User: The target is a DUF1642 domain-containing protein from Enterococcus.

Target sequence: MSEELINEKLLKDYYEIFNDSEKLKDFSSYYRALVQIVKRYPLEFTDEVRDEWGLNELLSIEEKKYIVDKPDICLNMEKKRLVRNYENIDTLAMAIRDTLWDMVTVYSGKDCPITPNDELRYIKIVYKDNSDKILLECAGCGWTEDINGNEYTGPVGKVFPVKKDEIENI

Starting minibinder: MRLRVEIYYQKRPGRNLTIVRIFDEETGEIIGRIYYIDREGTLVVHVEKPRYAEEVMRVFERLREEGVL

A model of the two together, with the target as the first chain:
């Protein structure tokens, strides 16, 4: 993992997304801006970086199919993270992953049994054979359970946010 | 008390997770859990009942010494 400085142009472009709240008003504008950052800097967001941080699963969200929200709370956290704390591409990739997740996260209304101040979110895991499963996850500690409340310790494949129609079938 | 420790590793995008489940071997009762996410620096030690705290912390310290956590 490199401790070298992030490309200054990349960092400036990223910071400007969150510095101009007058231009960015809704999910679509924030989403497009974040996806553009990842796509515009392929030498920094390499295949390895995108795979490691699960970014590829977040780059093709169709607004109509998801329950979406703009990242007001997340914007404040991203500004705090931008105050000269990004030392490498992995830190920035993690921040982008978290922002994208916040914009499409559907919370279940159920508290985490391990860290009770956290609410469980829906995730969809997709296995190598393309079968899938919807689980509840604590974003903070990683507690994961099936829809019946039983702890899940099995394998995790690729992880996706859930779609509207997937939630309706729970 | 005799303890049984189960360790599970889950590969997740950016969130590789180590799950530790600690059981009383004679009763099968779970007495504690540990969740560790190495890239995010998250570490949670959960004690199921206050009376298990010393045993759970002893397991935690051993796993830290062994580099598991």
């Amino acid at each position: 993992m490199s401790e070298e400085l992030i490309n200054e142009k990349l960092l400036k472009d990223y910071y400007e997304i969150f510095n101009d709240s007058e231009k960015l008003k809704d999910f679509s504008s924030y989403y497009r801006a974040l996806v553009q950052i990842v796509k515009r800097y392929p030498l920094e967001f390499t295949d390895e970086v995108r795979d490691e941080w699960g970014l590829n699963e977040l780059l093709s969200i169709e607004e109509k199919k998801y329950i979406v929200d703009k990242p007001d709370i997340c914007l404040n956290m991203e500004k705090k993270r931008l105050v000269r704390n990004y030392e490498n591409i992995d830190t920035l990739a993690m921040a982008i992953r978290d922002t994208l997740w916040d914009m499409v996260t559907v919370y279940s209304g159920k508290d985490c049994p391990i860290t009770p101040n956290d609410e469980l979110r829906y995730i969809k895991i997709v296995y190598k054979d393309n079968s899938d499963k919807i689980l509840l996850e604590c974003a903070g500690c990683g507690w994961t359970e099936d829809i019946n409340g039983n702890e899940y310790t099995g394998p995790v494949g690729k992880v996706f946010p859930v779609k509207k129609d997937e939630i309706e079938n729970i | 008390m005799r303890l049984r420790v189960e360790i599970y590793y889950q590969k997740r995008p950016g969130r590789n997770l180590t799950i530790v489940r600690i059981f009383d071997e004679e009763t099968g009762e779970i007495i504690g859990r540990i969740y560790y996410i190495d890239r995010e620096g998250t570490l949670v030690v959960h004690v199921e009942k206050p009376r298990y705290a010393e045993e759970v912390m002893r397991v935690f310290e051993r796993l830290r010494e062994e580099g598991v956590l």

Reply: All structures and binding changes here come from a computational model and are not measured.

User: Is R15H + V44M a favourable change for binding?

Reply: No, it is predicted to be strongly unfavourable, so the starting design remains the parent. Binder Arg15 forms a salt bridge with target Glu137 and a hydrogen bond to the Ala139 backbone, while binder Val44 rests on target Thr115. Histidine probably cannot replace arginine's reach and charge, but the variant has no reliable pose, and either substitution could be responsible.

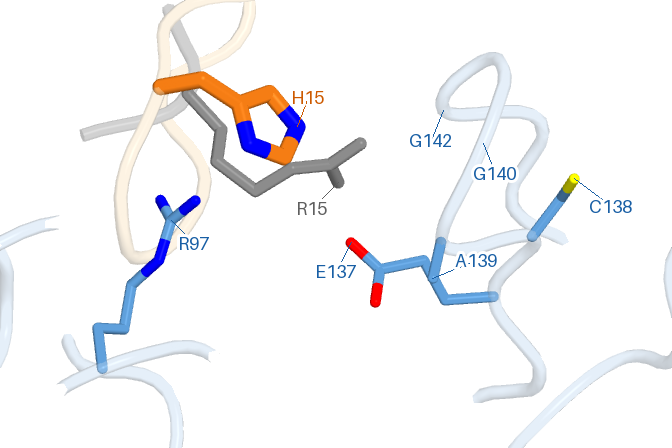
R15H overlaid on the parent's pose near target Glu137 and Ala139, with the old side chain gray, the new one orange and target residues blue. Each close-up shows one of several predicted models, with close polar atoms joined by dashes; the discussion ignores those that don't recur across predictions.

User: The bar is binding at least as well as the parent. Does Y8V + Y35F clear it?

Reply: Yes, it far surpasses it in the prediction and becomes the parent. Binder Phe35 gives up tyrosine's hydrogen bond to target Glu151, keeps its packing against Ile114 and Trp143, and adds Gly142. Binder Val8 only grazes target Thr153, where tyrosine packed. Binder Arg21 and Arg33 now lie against target Glu151, perhaps using room the hydroxyl leaves, though neither substitution can be credited alone.

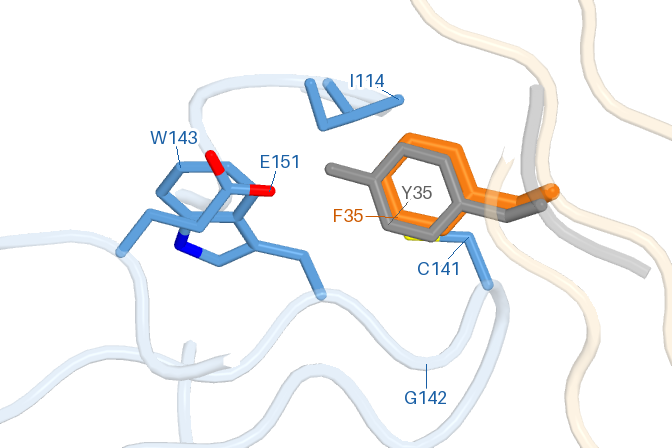
Y35F beside target Ile114, Gly142, Trp143 and Glu151.

User: Is G28D + E55D a stronger or weaker binder than the parent?

Reply: Stronger, by prediction, and both substitutions carry forward. Binder positions 28, in a loop, and 55, in the helix, make no steady target contact before or after. Binder Arg21 gains packing against target Thr153, but the contacts do not clearly explain the improvement.

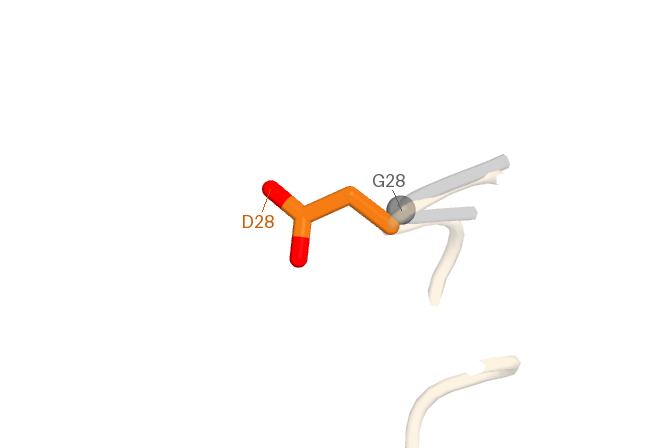
G28D, with no target residue close enough to draw.

User: How does binding shift, if at all, with Q10L + F35V?

Reply: Predicted binding shifts sharply downward, and the variant cannot be placed with confidence. In the parent, binder Gln10 hydrogen-bonds to the backbone of target Gly154, and binder Phe35 covers target Ile114, Cys141, Gly142 and Trp143. Leucine's side chain cannot make that bond and valine offers much less surface, so both may contribute.

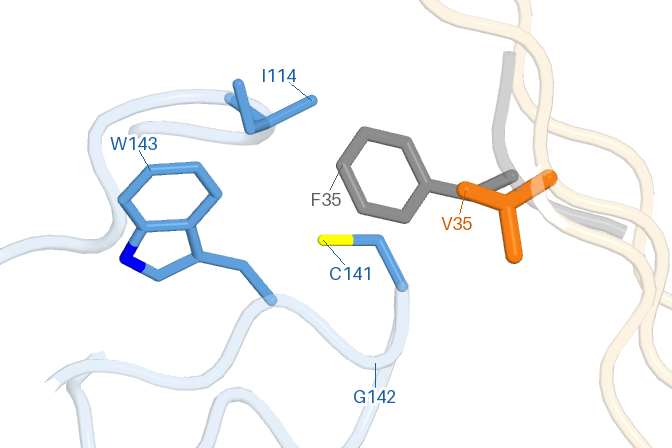
F35V beside target Ile114, Cys141, Gly142 and Trp143.

User: Does R39H + H46W improve complementarity at the interface?

Reply: No, modelled binding worsens greatly, leaving no dependable pose. The parent's loop residue Arg39 pairs with target Glu52 and Asp90 and leans on Trp53, while binder His46 meets target Ile114. Lost charge pairing or crowding by tryptophan could explain the drop.

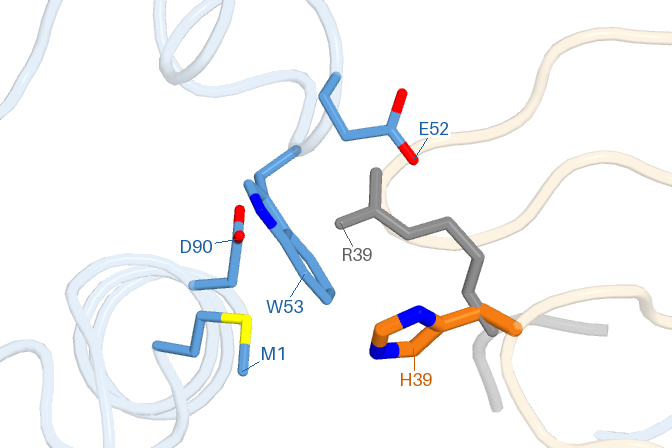
R39H near target Glu52, Trp53 and Asp90.

User: Is F35L on its own a favourable change?

Reply: No, it is computed to be very unfavourable. From the binder's third strand, Leu35 still reaches target Cys141 and Trp143 but loses Ile114 and Gly142. Being hydrophobic is apparently not enough: this patch seems to suit a broad, flat ring.

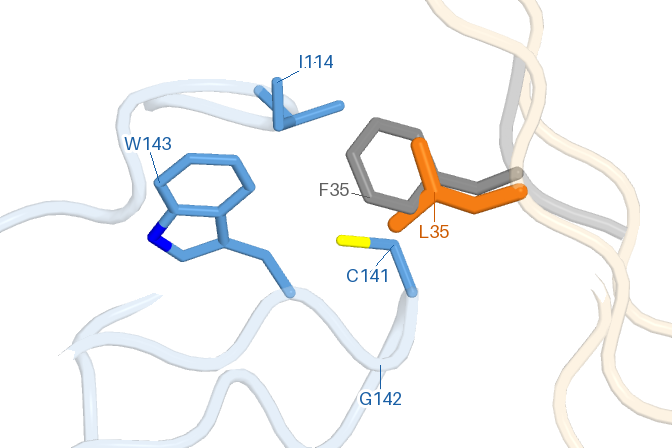
F35L with target Ile114, Cys141, Gly142 and Trp143.

User: Is the K11R variant at least as good as the parent?

Reply: Yes, it roughly matches it in the prediction, though the parent stays. Either side chain at binder position 11 merely brushes target Val156, and the positive charge is preserved. Contacts gained and lost elsewhere appear to balance out.

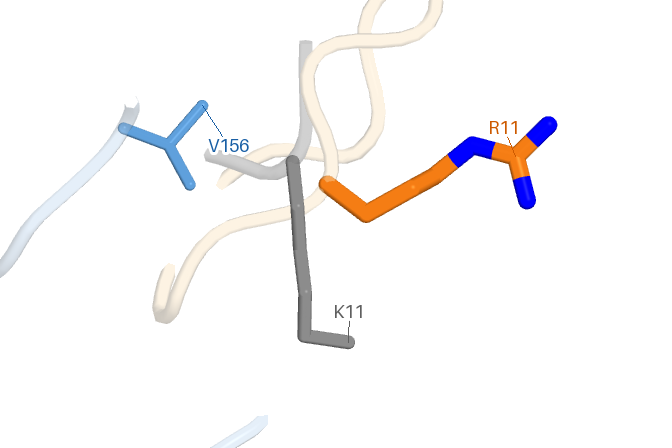
K11R near target Val156.

User: Does R12K + H46G bind more strongly or more weakly?

Reply: Far more weakly, the model predicts, with no trustworthy pose. Binder Arg12, on the first strand, forms a salt bridge with target Glu137 and hydrogen-bonds to Thr144 and the Gly142 backbone. Lysine keeps the charge but probably cannot span that network. Glycine at binder position 46 also removes the side chain that meets target Ile114.

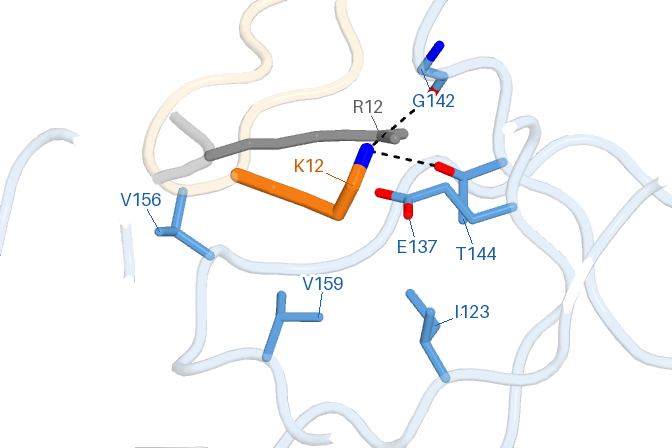
R12K among target Glu137, Gly142, Thr144 and Val156.

User: Which way does binding move with R15F + L17I?

Reply: Downward, in the prediction. On the binder's second strand, Phe15 loses arginine's bonds to target Glu137 and Ala139 and only skims Arg97. Binder Ile17 hardly reaches target Gly142, where leucine packed. Lost polar bonds and looser packing are both plausible causes.

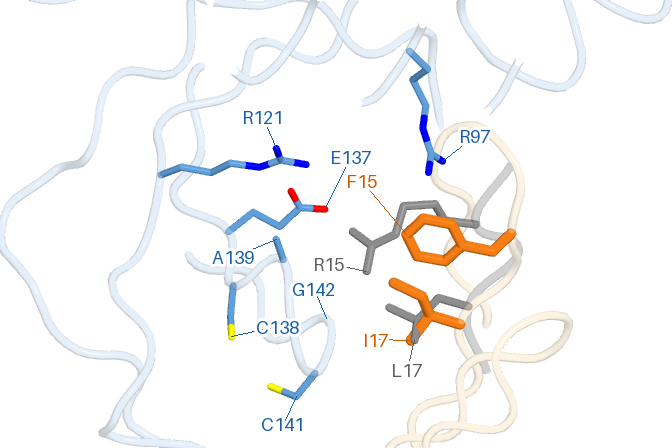
R15F + L17I near target Arg97, Glu137, Ala139 and Gly142.

User: Does T42E make the interface more complementary?

Reply: No, predicted binding worsens. Binder Thr42, on the fourth strand, lightly touches target Gly140 and Cys141, and glutamate keeps only the faint Gly140 contact. The new charge finds no partner, and packing against target Thr153 and Gly54 is lost elsewhere, which may account for the decline.

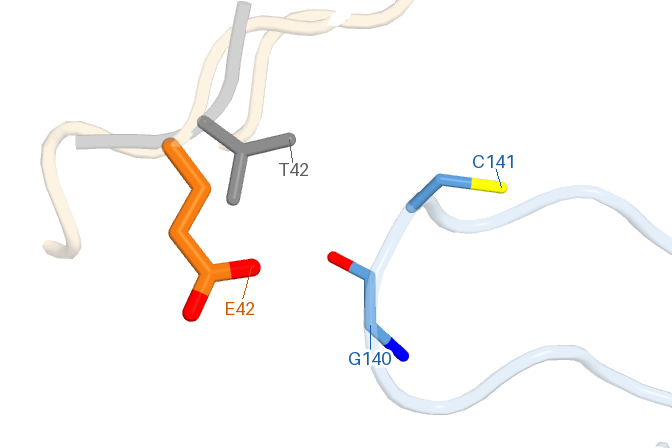
T42E beside target Gly140 and Cys141.

User: Would P13Q + E40Q favour binding?

Reply: No, the pair is predicted to be unfavourable. Binder Gln13 trades proline's packing against target Gly54 for contact with Trp101 and a hydrogen bond to Arg121. Binder Gln40 loses the salt bridge to target Arg97, and binder Gln10 lets go of the target's Gly154 backbone. The new contacts may not offset these losses, or the flexibility of a loop without its proline.

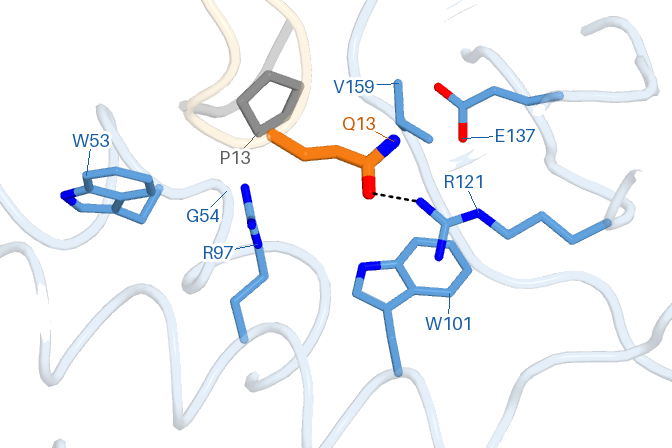
P13Q among target Gly54, Arg97, Trp101, Arg121 and Val159.

User: Does P13F + V44P at least equal the parent?

Reply: No, it falls far short in the model, and its placement is uncertain. Binder Pro13 sits against target Gly54 and Val159, and binder Val44 against target Cys141. Phenylalanine may crowd the former site, while proline, lacking a backbone NH, may disrupt the binder's fourth strand.

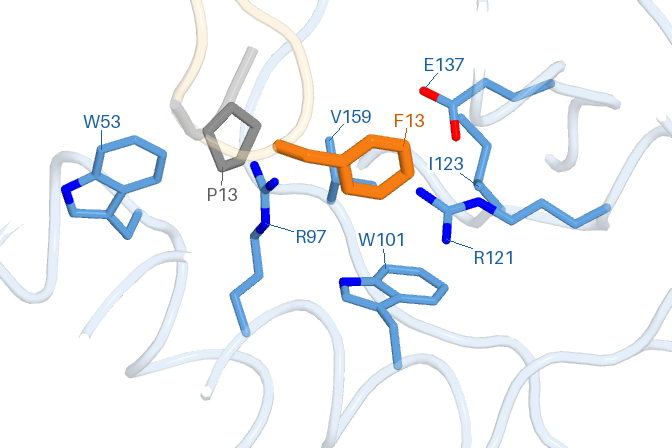
P13F overlaid on the parent's pose near target Arg97, Trp101 and Val159.

User: Is Q10D + R33P stronger or weaker than the parent?

Reply: It is expected to be much weaker, and no convincing pose emerges. Binder Arg33 lies against target Trp143 and pairs with Glu151; proline cannot do the same and suits a strand poorly. Aspartate at binder position 10 may also fail to replace glutamine's bond to target Gly154.

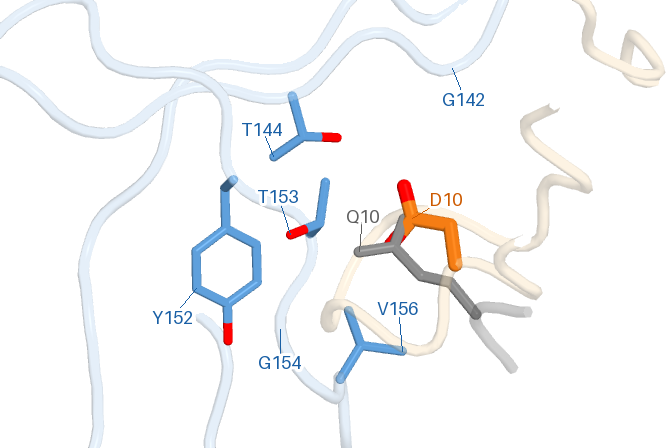
Q10D overlaid on the parent's pose near target Thr153, Gly154 and Val156.

User: Does binding shift with R33K alone?

Reply: Yes, steeply downward in the prediction. Binder Lys33 retains contact with target Trp143 and the salt bridge to Glu151, but no longer packs against that glutamate. Binder Val8, Gln10 and Arg21 lose contacts too. Charge alone seems insufficient, and arginine's flat guanidinium group may help seat this whole region.

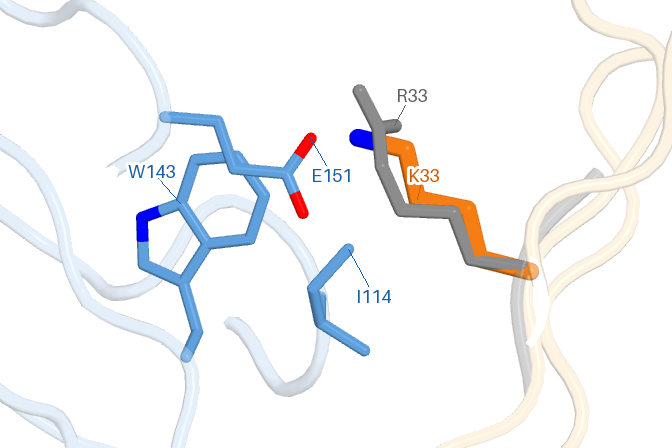
R33K beside target Ile114, Trp143 and Glu151.

User: Does R33K + H46Q improve the fit to the target?

Reply: No, computed binding is far worse, without a credible pose. Glutamine replaces the binder histidine that rests on target Ile114. Since R33K alone already causes a large predicted loss, this says little about H46Q itself.

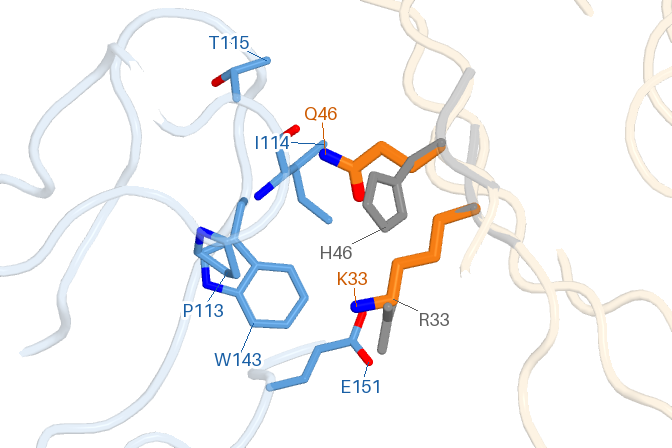
R33K + H46Q overlaid on the parent's pose near target Ile114, Trp143 and Glu151.

User: Is R39K + T42L a favourable pair of substitutions?

Reply: No, it is modelled as unfavourable. Binder Lys39 still pairs with target Asp90 and touches Trp53, but meets Glu52 without a salt bridge. Binder Leu42 gains packing against target Cys141. The lost charge pair may outweigh that gain, though the effects are not separated.

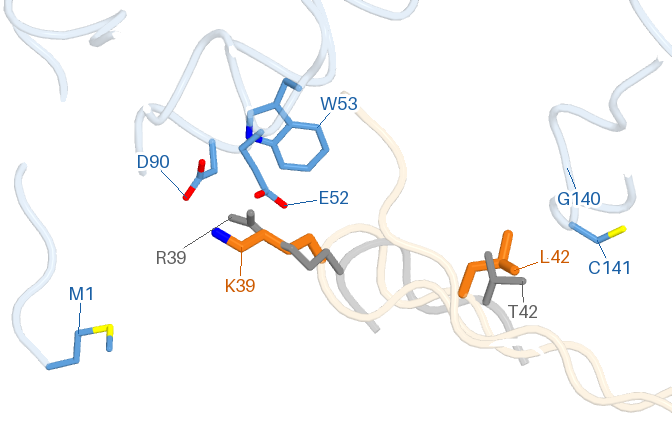
R39K + T42L near target Glu52, Trp53, Asp90 and Cys141.

User: Does E40F meet the bar set by the parent?

Reply: Yes, it is predicted to surpass it and becomes the parent. This binder loop position exchanges a salt bridge with target Arg97 for packing against Met94. Elsewhere, binder Lys11 gains a salt bridge with target Glu52, and binder Arg15 no longer sits near the like charge of target Arg97. An aromatic ring against methionine may be worth more than a charge pair that competes with water.

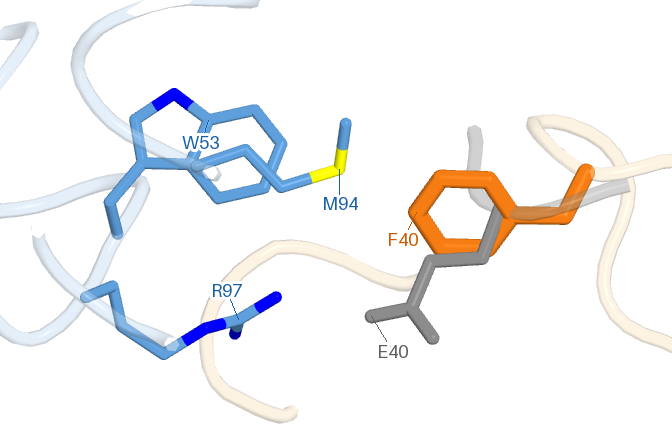
E40F beside target Trp53, Met94 and Arg97.

User: Is L17F + R33P a stronger or weaker binder than this parent?

Reply: Much weaker, by prediction, with no reliable placement. Proline again removes the binder arginine that engages target Trp143 and Glu151. Phenylalanine might also be too large where binder Leu17 meets target Gly142, but its share is unknown.

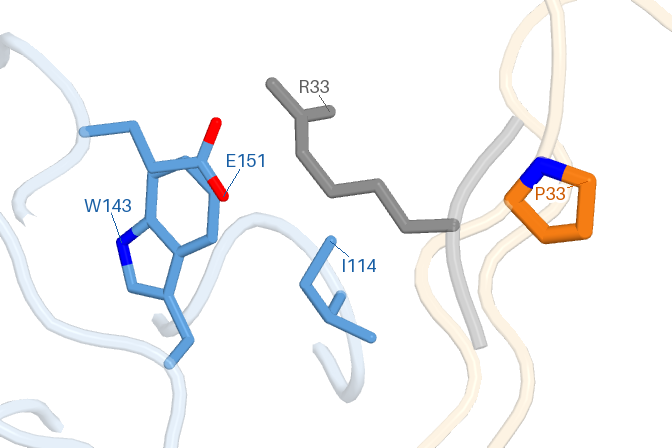
R33P overlaid on the parent's pose near target Ile114, Trp143 and Glu151.

User: Which design is best overall?

Reply: The one carrying Y8V + G28D + Y35F + E40F + E55D. Its interface is confidently modelled, and its predicted binding is far better than the starting design's.

Final sequence: MRLRVEIVYQKRPGRNLTIVRIFDEETDEIIGRIFYIDRFGTLVVHVEKPRYAEDVMRVFERLREEGVL

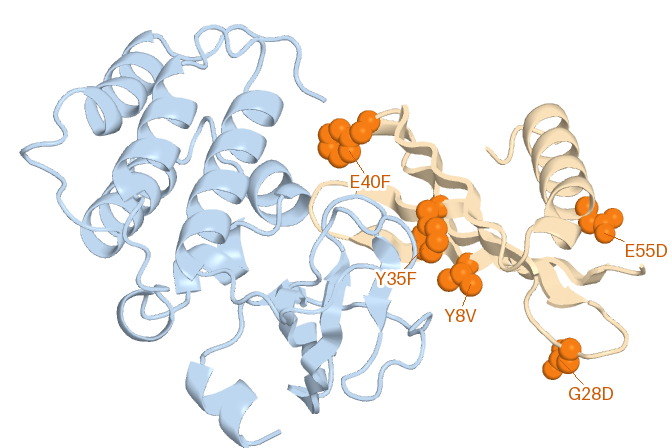
The final complex, with the target pale blue, the binder pale orange and side chains that differ from the start as orange spheres.

User: What does this target want from a binder?

Reply: The predictions favour phenylalanine at binder position 35, over target Ile114 and Trp143; arginine at binder position 33, against target Trp143 and Glu151; and phenylalanine at binder position 40, on target Met94. Single substitutions support each choice.

They also favour keeping binder Arg12 and Arg15 at target Glu137, binder Arg39 at target Glu52 and Trp53, and binder Gln10 at the target's Gly154 backbone, with packing from binder Pro13, Leu17, Val44 and His46. That evidence comes from paired substitutions, so it is less certain. Binder position 11 accepts lysine or arginine.

The predictions argue against replacing the binder's ring at 35 with an aliphatic side chain, placing glutamate at 42 and, probably, putting proline into its strands. They also caution against treating lysine as a stand-in for an arginine that packs or hydrogen-bonds as well as carrying charge.